Mutational analysis of a minibinder against MGME1

The target is human mitochondrial genome maintenance exonuclease 1 (MGME1).

Target sequence: VPQNWFPIFNPERSDKPNASDPSVPLKIPLQRNVIPSVTRVLQQTMTKQQVFLLERWKQRMILELGEDGFKEYTSNVFLQGKRFHEALESILSPQETLKERDENLLKSGYIESVQHILKDVSGVRALESAVQHETLNYIGLLDCVAEYQGKLCVIDWKTSEKPKPFIQSTFDNPLQVVAYMGAMNHDTNYSFQVQCGLIVVAYKDGSPAHPHFMDAELCSQYWTKWLLRLEEYTEKKKNQ

Starting binder sequence: SPEMAKELVQHIEDLAKEVEEILRIGDPHSAIWMARLAVNFAEDTGDPELIAKVELLLAEALIKAGDPRAREIIEKAKKIAEELGSPELIEEVEKVRKKK

This is the structural model for those sequences.
Amino acid sequence: VPQNWFPIFNPERSDKPNASDPSVPLKIPLQRNVIPSVTRVLQQTMTKQQVFLLERWKQRMILELGEDGFKEYTSNVFLQGKRFHEALESILSPQETLKERDENLLKSGYIESVQHILKDVSGVRALESAVQHETLNYIGLLDCVAEYQGKLCVIDWKTSEKPKPFIQSTFDNPLQVVAYMGAMNHDTNYSFQVQCGLIVVAYKDGSPAHPHFMDAELCSQYWTKWLLRLEEYTEKKKNQ
Amino acid sequence: SPEMAKELVQHIEDLAKEVEEILRIGDPHSAIWMARLAVNFAEDTGDPELIAKVELLLAEALIKAGDPRAREIIEKAKKIAEELGSPELIEEVEKVRKKK
Repeated sequence: VPQNWFPIFNPERSDKPNASDPSVPLKIPLQRNVIPSVTRVLQQTMTKQQVFLLERWKQRMILELGEDGFKEYTSNVFLQGKRFHEALESILSPQETLKERDENLLKSGYIESVQHILKDVSGVRALESAVQHETLNYIGLLDCVAEYQGKLCVIDWKTSEKPKPFIQSTFDNPLQVVAYMGAMNHDTNYSFQVQCGLIVVAYKDGSPAHPHFMDAELCSQYWTKWLLRLEEYTEKKKNQ
Repeated sequence: SPEMAKELVQHIEDLAKEVEEILRIGDPHSAIWMARLAVNFAEDTGDPELIAKVELLLAEALIKAGDPRAREIIEKAKKIAEELGSPELIEEVEKVRKKK
């Protein structure tokens, strides 16, 4: 149980944004500051088993590919992930015209993989948008806030390769989603709140993406785990 | 090294305990992903008992998610249990099979 519990939801906020809001999704710029990001908190509070398994995976990849091959592989994985997120932002943005889209950005197995999911996504409210929790002192950059099958969600898009997926992208996904959700729900740049999460795993070969829906109860349970990780991070920094 | 192999086994077992917790809180989809990860590492150990145990955990997650692929995973674990001749593991396979 966290020592400094804080609620994930804000009872003073509606989960139904004003109908007169512009149709342009919010994109709050990420500002440089000294408070930690969600991903930094999670990376710096990995368990001993997570660290060991990551190092084991790294050593197997280096043995298979060589050090230079591994560096190229990881660089390529990050580039493909970045292009995937850029393509999704372009697809989901109402300002984009067909002639303004980069056709190469849209030609990927990952984009084909999510087409089935995108049919169920509507009412996009935020894209690649910064969140800050001023009370708990952390920041993040959420991928998307939109309705999925009629439920307003914080949506996080992930890529997966076969047969050797990039292990770092999968361990703490629910914690990342709820951390963004909790920050957004108490961030003065947003006038509404979100109570559900969606993690979408897209596949390089274009196979149908796998959705992981998280209702409010599950989000609350993962929020408790996020608070523990944040407390652990804070304690480590006090001793530095 | 032999010490690194023993340490890998311990951490796979710890990951399996995390999967059980994820299942307990009602998130079978996250549990499936974590169990697949545990299976992948377990296969690297060459330890058939460990492989069967984490495959059964994957099967439980698949059952809770309503995924029919649990059947083939249970059959894999059953074959391993029979080859090992482990009464404990055979009983574990049967418990999971009955949950279907």

Every structure and binding outcome described here is a computational prediction rather than a measurement.

The first step, Asp14Met, replaces a residue in the binder's first helix that rests against target Gln49. With this mutation, predicted binding holds roughly steady, and the starting design is retained. Met14 also lies against Gln49, which suggests that this contact does not require a negative charge.

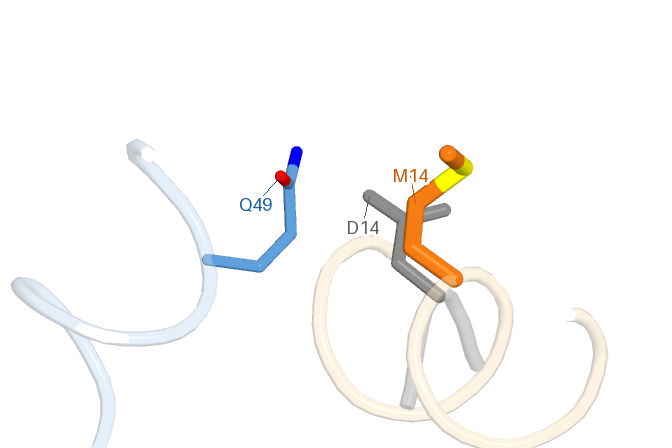
Asp14Met beside target Gln49, with the old side chain in gray, the new one in orange and the target in blue. Here and below, any dashes link polar atoms that lie close in one sampled model; some don't hold up in repeat predictions, and the text doesn't count them.

The next step combines Glu7Asp and Asp27Asn. Binder Glu7 touches target Phe52, while Asp27, in the loop after the first helix, contacts target Leu218 and hydrogen-bonds to Tyr222. Against the best design so far, the pair is predicted to lose heavily on binding and is discarded. The binder can no longer be placed reliably, and either the shorter side chain at 7 or the missing charge at 27 could be responsible.

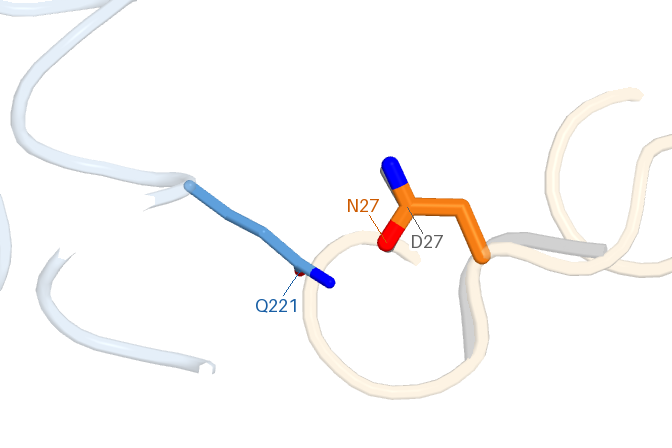
Asp27Asn and target Gln221, with the earlier binder superimposed on the new pose.

Asp14Arg reverses the charge of the binder residue next to target Gln49. This variant is dropped, as it is predicted to bind far worse. Its placement is too uncertain to yield contacts. Since uncharged methionine is tolerated, the cause is probably something arginine introduces, such as its positive charge, rather than removal of the acid.

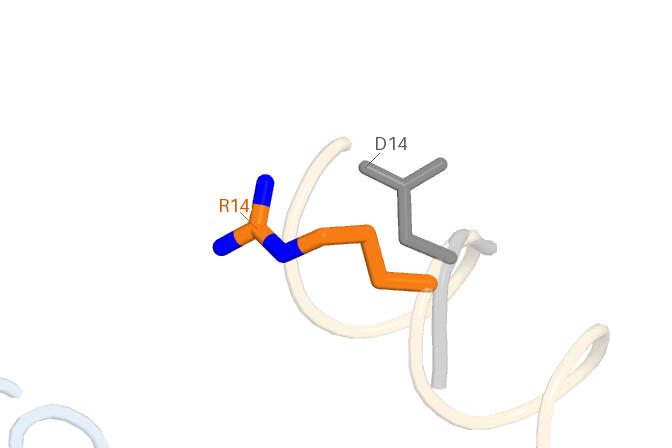
Asp14Arg, with the earlier binder overlaid on the new pose and no target residue near enough to draw.

Glu7Asp is then paired with Leu8Phe. Both original binder residues touch target Phe52, and Leu8 also reaches target Arg56. The computed effect on binding is strongly negative, so the starting design stands. No dependable arrangement of the complex emerges. Glu7Asp is common to both double mutants, but it is not tested alone, and the bulkier ring at position 8 may also contribute.

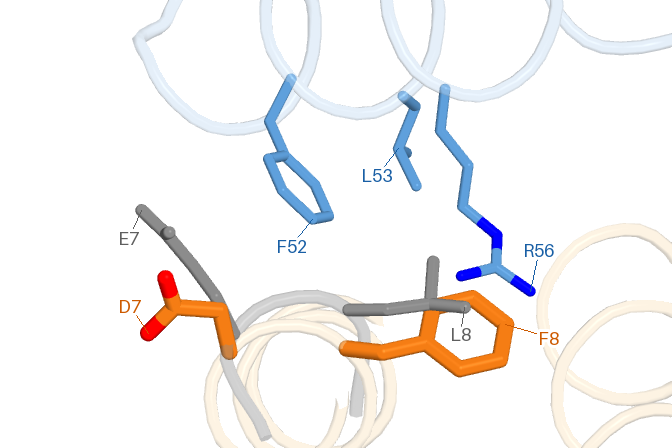
Leu8Phe and Glu7Asp with target Phe52, Leu53 and Arg56.

Asp14Trp puts a large aromatic side chain in place of the aspartate beside target Gln49. With this mutation, predicted binding improves, and the variant becomes the best design so far. Trp14 keeps the Gln49 contact and extends to target Leu53 and Phe171, although binder Met4 leaves target Phe52 and binder Trp33 loses its packing and hydrogen bond with target Thr170. The broad indole ring probably covers surface that aspartate, methionine and arginine cannot cover as well.

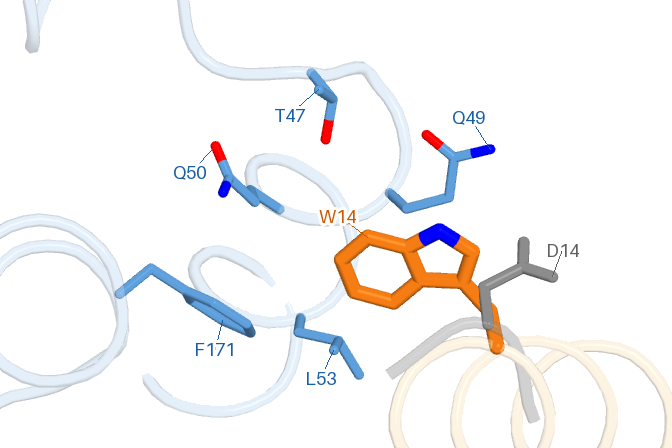
Asp14Trp with target Thr47, Gln49, Gln50, Leu53 and Phe171.

On the Trp14 background, Ile25Val shortens a residue at the end of the first helix that sits against target Leu218, Gln221 and Tyr222. Compared with the best design so far, it is expected to lose on binding and is not kept. Val25 only grazes Leu218 and Gln221 and no longer meets Tyr222, suggesting that this patch needs a side chain with more reach.

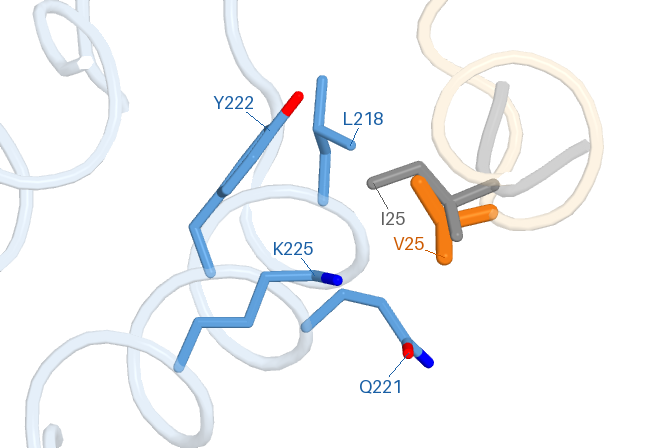
Ile25Val with target Leu218, Gln221, Tyr222 and Lys225.

Asp27Tyr alters the binder's loop aspartate, which now hydrogen-bonds to target His212 and Tyr222 and touches Leu218. The variant is set aside, with much weaker modelled binding. The model offers no trustworthy view of the new contacts, but a bulky phenol is unlikely to reproduce the hydrogen bonds of a compact carboxylate.

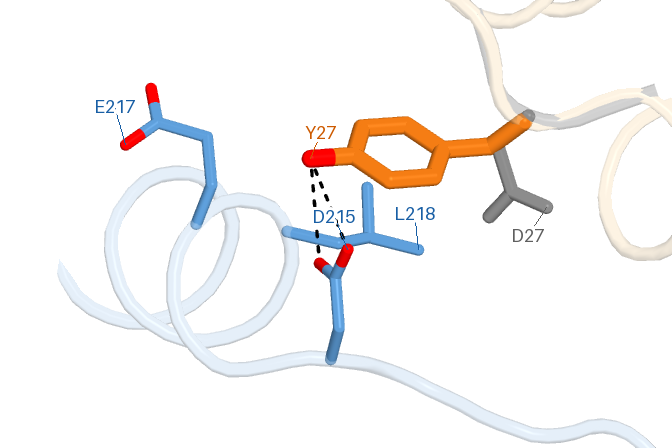
Asp27Tyr with target Asp215, Glu217 and Leu218, the earlier binder being superimposed on the new pose.

Glu21Lys reverses the charge of a first-helix residue that forms a salt bridge with target Lys225. Its effect on predicted binding is sharply negative, and Glu21 stays. The binder's position becomes uncertain, plausibly because an attraction between opposite charges gives way to repulsion between lysines.

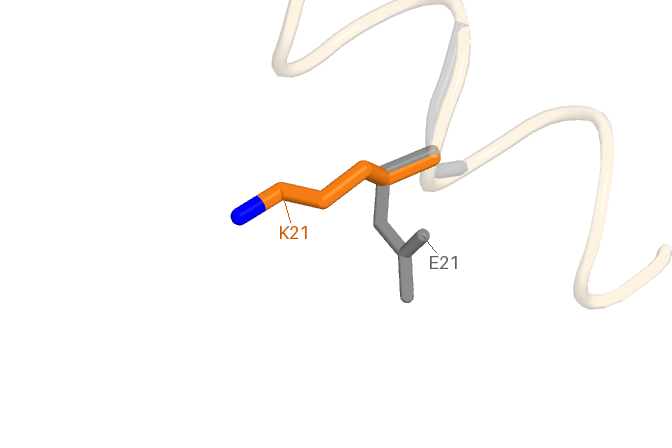
Glu21Lys, with the earlier binder overlaid on the new pose and no target residue within drawing distance.

Ile25Gln introduces a polar amide where the binder's isoleucine meets target Leu218, Gln221 and Tyr222. With this mutation, computed binding weakens greatly, and it is not carried forward. The complex has no well-defined geometry. Glutamine does not lack length, so the likely difficulty is burying its amide against the target's leucine and tyrosine.

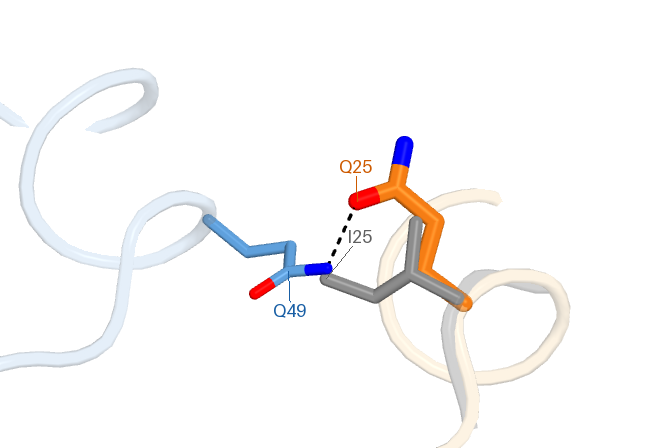
Ile25Gln and target Gln49, with the earlier binder aligned to the new pose.

Leu8Met changes a binder residue that, in the current model, lies against target Arg56. Against the best design so far, it is predicted to lose on binding by a wide margin, and leucine is retained. No reliable docking results, so the contacts cannot explain why such a conservative mutation costs so much.

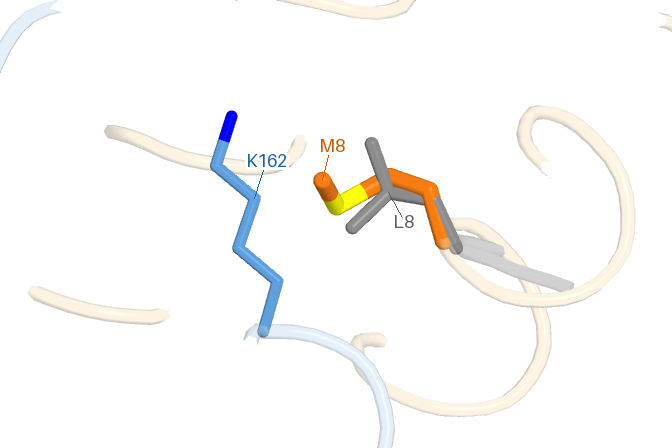
Leu8Met and target Lys162, with the earlier binder superimposed on the new pose.

Ile25Met substitutes an unbranched, nonpolar side chain for the isoleucine facing target Leu218, Gln221 and Tyr222. This variant is kept, as it is predicted to bind better. Met25 preserves those contacts, reaches target Lys225 and adds a backbone hydrogen bond with Gln221. Elsewhere, binder Asn40 meets target Pro165 and binder Leu15 parts from target Leu53. Methionine appears to combine the reach that valine lacks with the hydrophobicity that glutamine lacks.

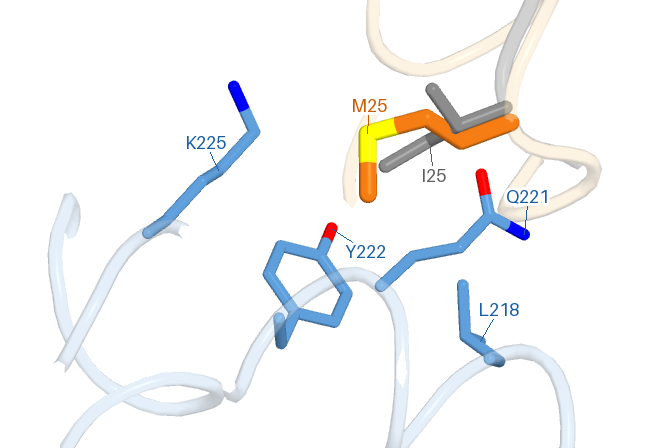
Ile25Met with target Leu218, Gln221, Tyr222 and Lys225.

The next step applies Glu7Val, His11Met and Trp14Gln to the design carrying Trp14 and Met25. Beforehand, Glu7 touches target Phe52, His11 spans target Gln49, Phe52 and Leu53, and Trp14 covers Gln49 and Leu53. The combined effect on modelled binding is negative, and none of the mutations is adopted. Val7 and Met11 keep their predecessors' partners, whereas Gln14 only brushes Gln49, and binder Phe41 loses target Ile167. Removal of the tryptophan is a plausible cause, though this step does not isolate it.

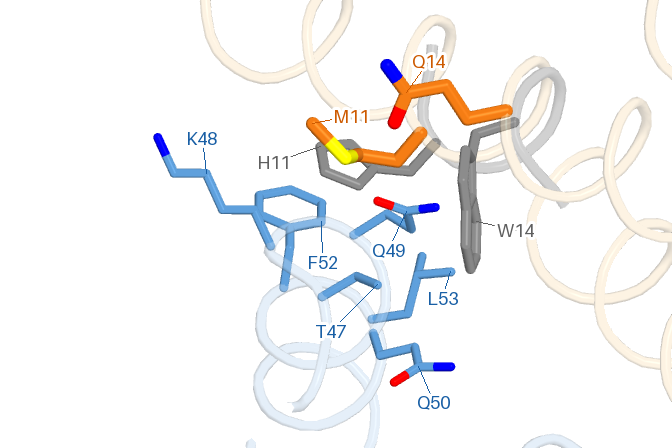
His11Met and Trp14Gln with target Thr47, Lys48, Gln49, Gln50, Phe52 and Leu53.

His11Ser, Ser30Tyr and Asn40Asp are also made together. Binder His11 contacts target Gln49, Phe52 and Leu53. In the binder's second helix, Ser30 hydrogen-bonds to target His212, and Asn40 hydrogen-bonds to target Arg60 and touches Pro165. With these mutations, predicted binding improves, and all three are carried forward.

Tyr30 lies against target Pro174 and His212 and hydrogen-bonds to the backbone of target Thr170 and Asp172. Asp40 forms a salt bridge with Arg60. Ser11 keeps Gln49 and Leu53 but gives up Phe52, which binder Met4 and Leu8 now touch, while Trp14 trades target Leu53 for Thr47. The tyrosine's reach and the added charge pair are both credible sources of the gain, but no single mutation can be credited.

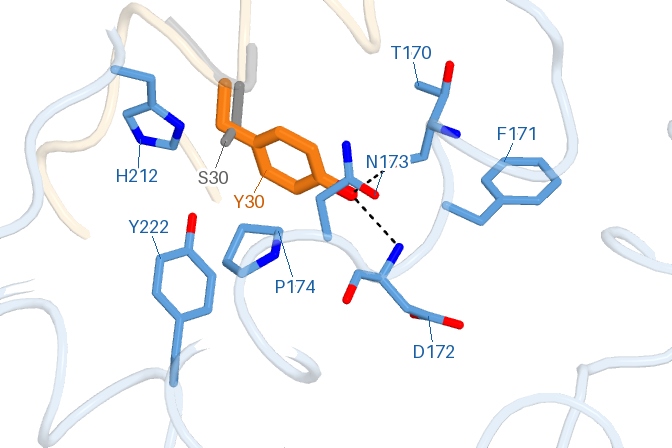
Ser30Tyr with target Thr170, Phe171, Asp172, Asn173, Pro174, His212 and Tyr222.

Leu8Trp enlarges the binder residue now resting on target Phe52 and Arg56. Relative to the best design so far, it is expected to lose on binding and is rejected. Trp8 gains no new partners, while binder Trp33 shifts from target Ile199 and His210 to Pro165 and Tyr203. The extra bulk may disturb how the binder sits. Together with the methionine and phenylalanine variants, this suggests that leucine's particular shape matters here.

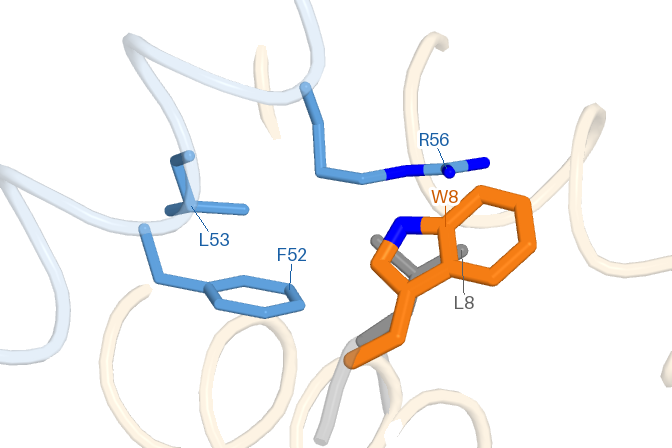
Leu8Trp with target Phe52, Leu53 and Arg56.

The best design overall carries His11Ser, Asp14Trp, Ile25Met, Ser30Tyr and Asn40Asp. It is predicted to bind far better than the starting design, and its interface is modelled with confidence.

Final binder sequence: SPEMAKELVQSIEWLAKEVEEILRMGDPHYAIWMARLAVDFAEDTGDPELIAKVELLLAEALIKAGDPRAREIIEKAKKIAEELGSPELIEEVEKVRKKK

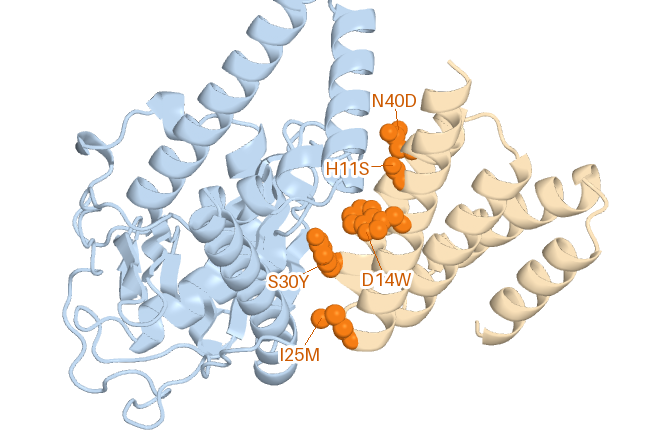
The final complex, with the target in pale blue, the binder in pale orange and side chains that differ from the start as orange spheres.

The predictions favor a binder that engages MGME1 through two helices and their connecting loop. In the first helix, they favor leucine at 8 against target Phe52 and Arg56, tryptophan at 14 over the surface around target Gln49, an acid at 21 opposite target Lys225, and a long nonpolar side chain at 25 against target Leu218 and Tyr222. In the loop, aspartate at 27 supplies hydrogen bonds to target His212 and Tyr222.

In the second helix, the favored design places tyrosine at 30 within reach of the target backbone and acids at 40 and 44 near target Arg60, although Tyr30 and Asp40 are supported only jointly with Ser11. Binder Trp33, Met34, Leu37 and Phe41, which are never varied, cover hydrophobic target residues including Ile199, Val201, Phe171, Ile167 and Leu53. The predictions disfavor a positive charge at binder position 14 or 21, a short or polar side chain at 25, tyrosine at 27, and methionine or a large aromatic ring at 8.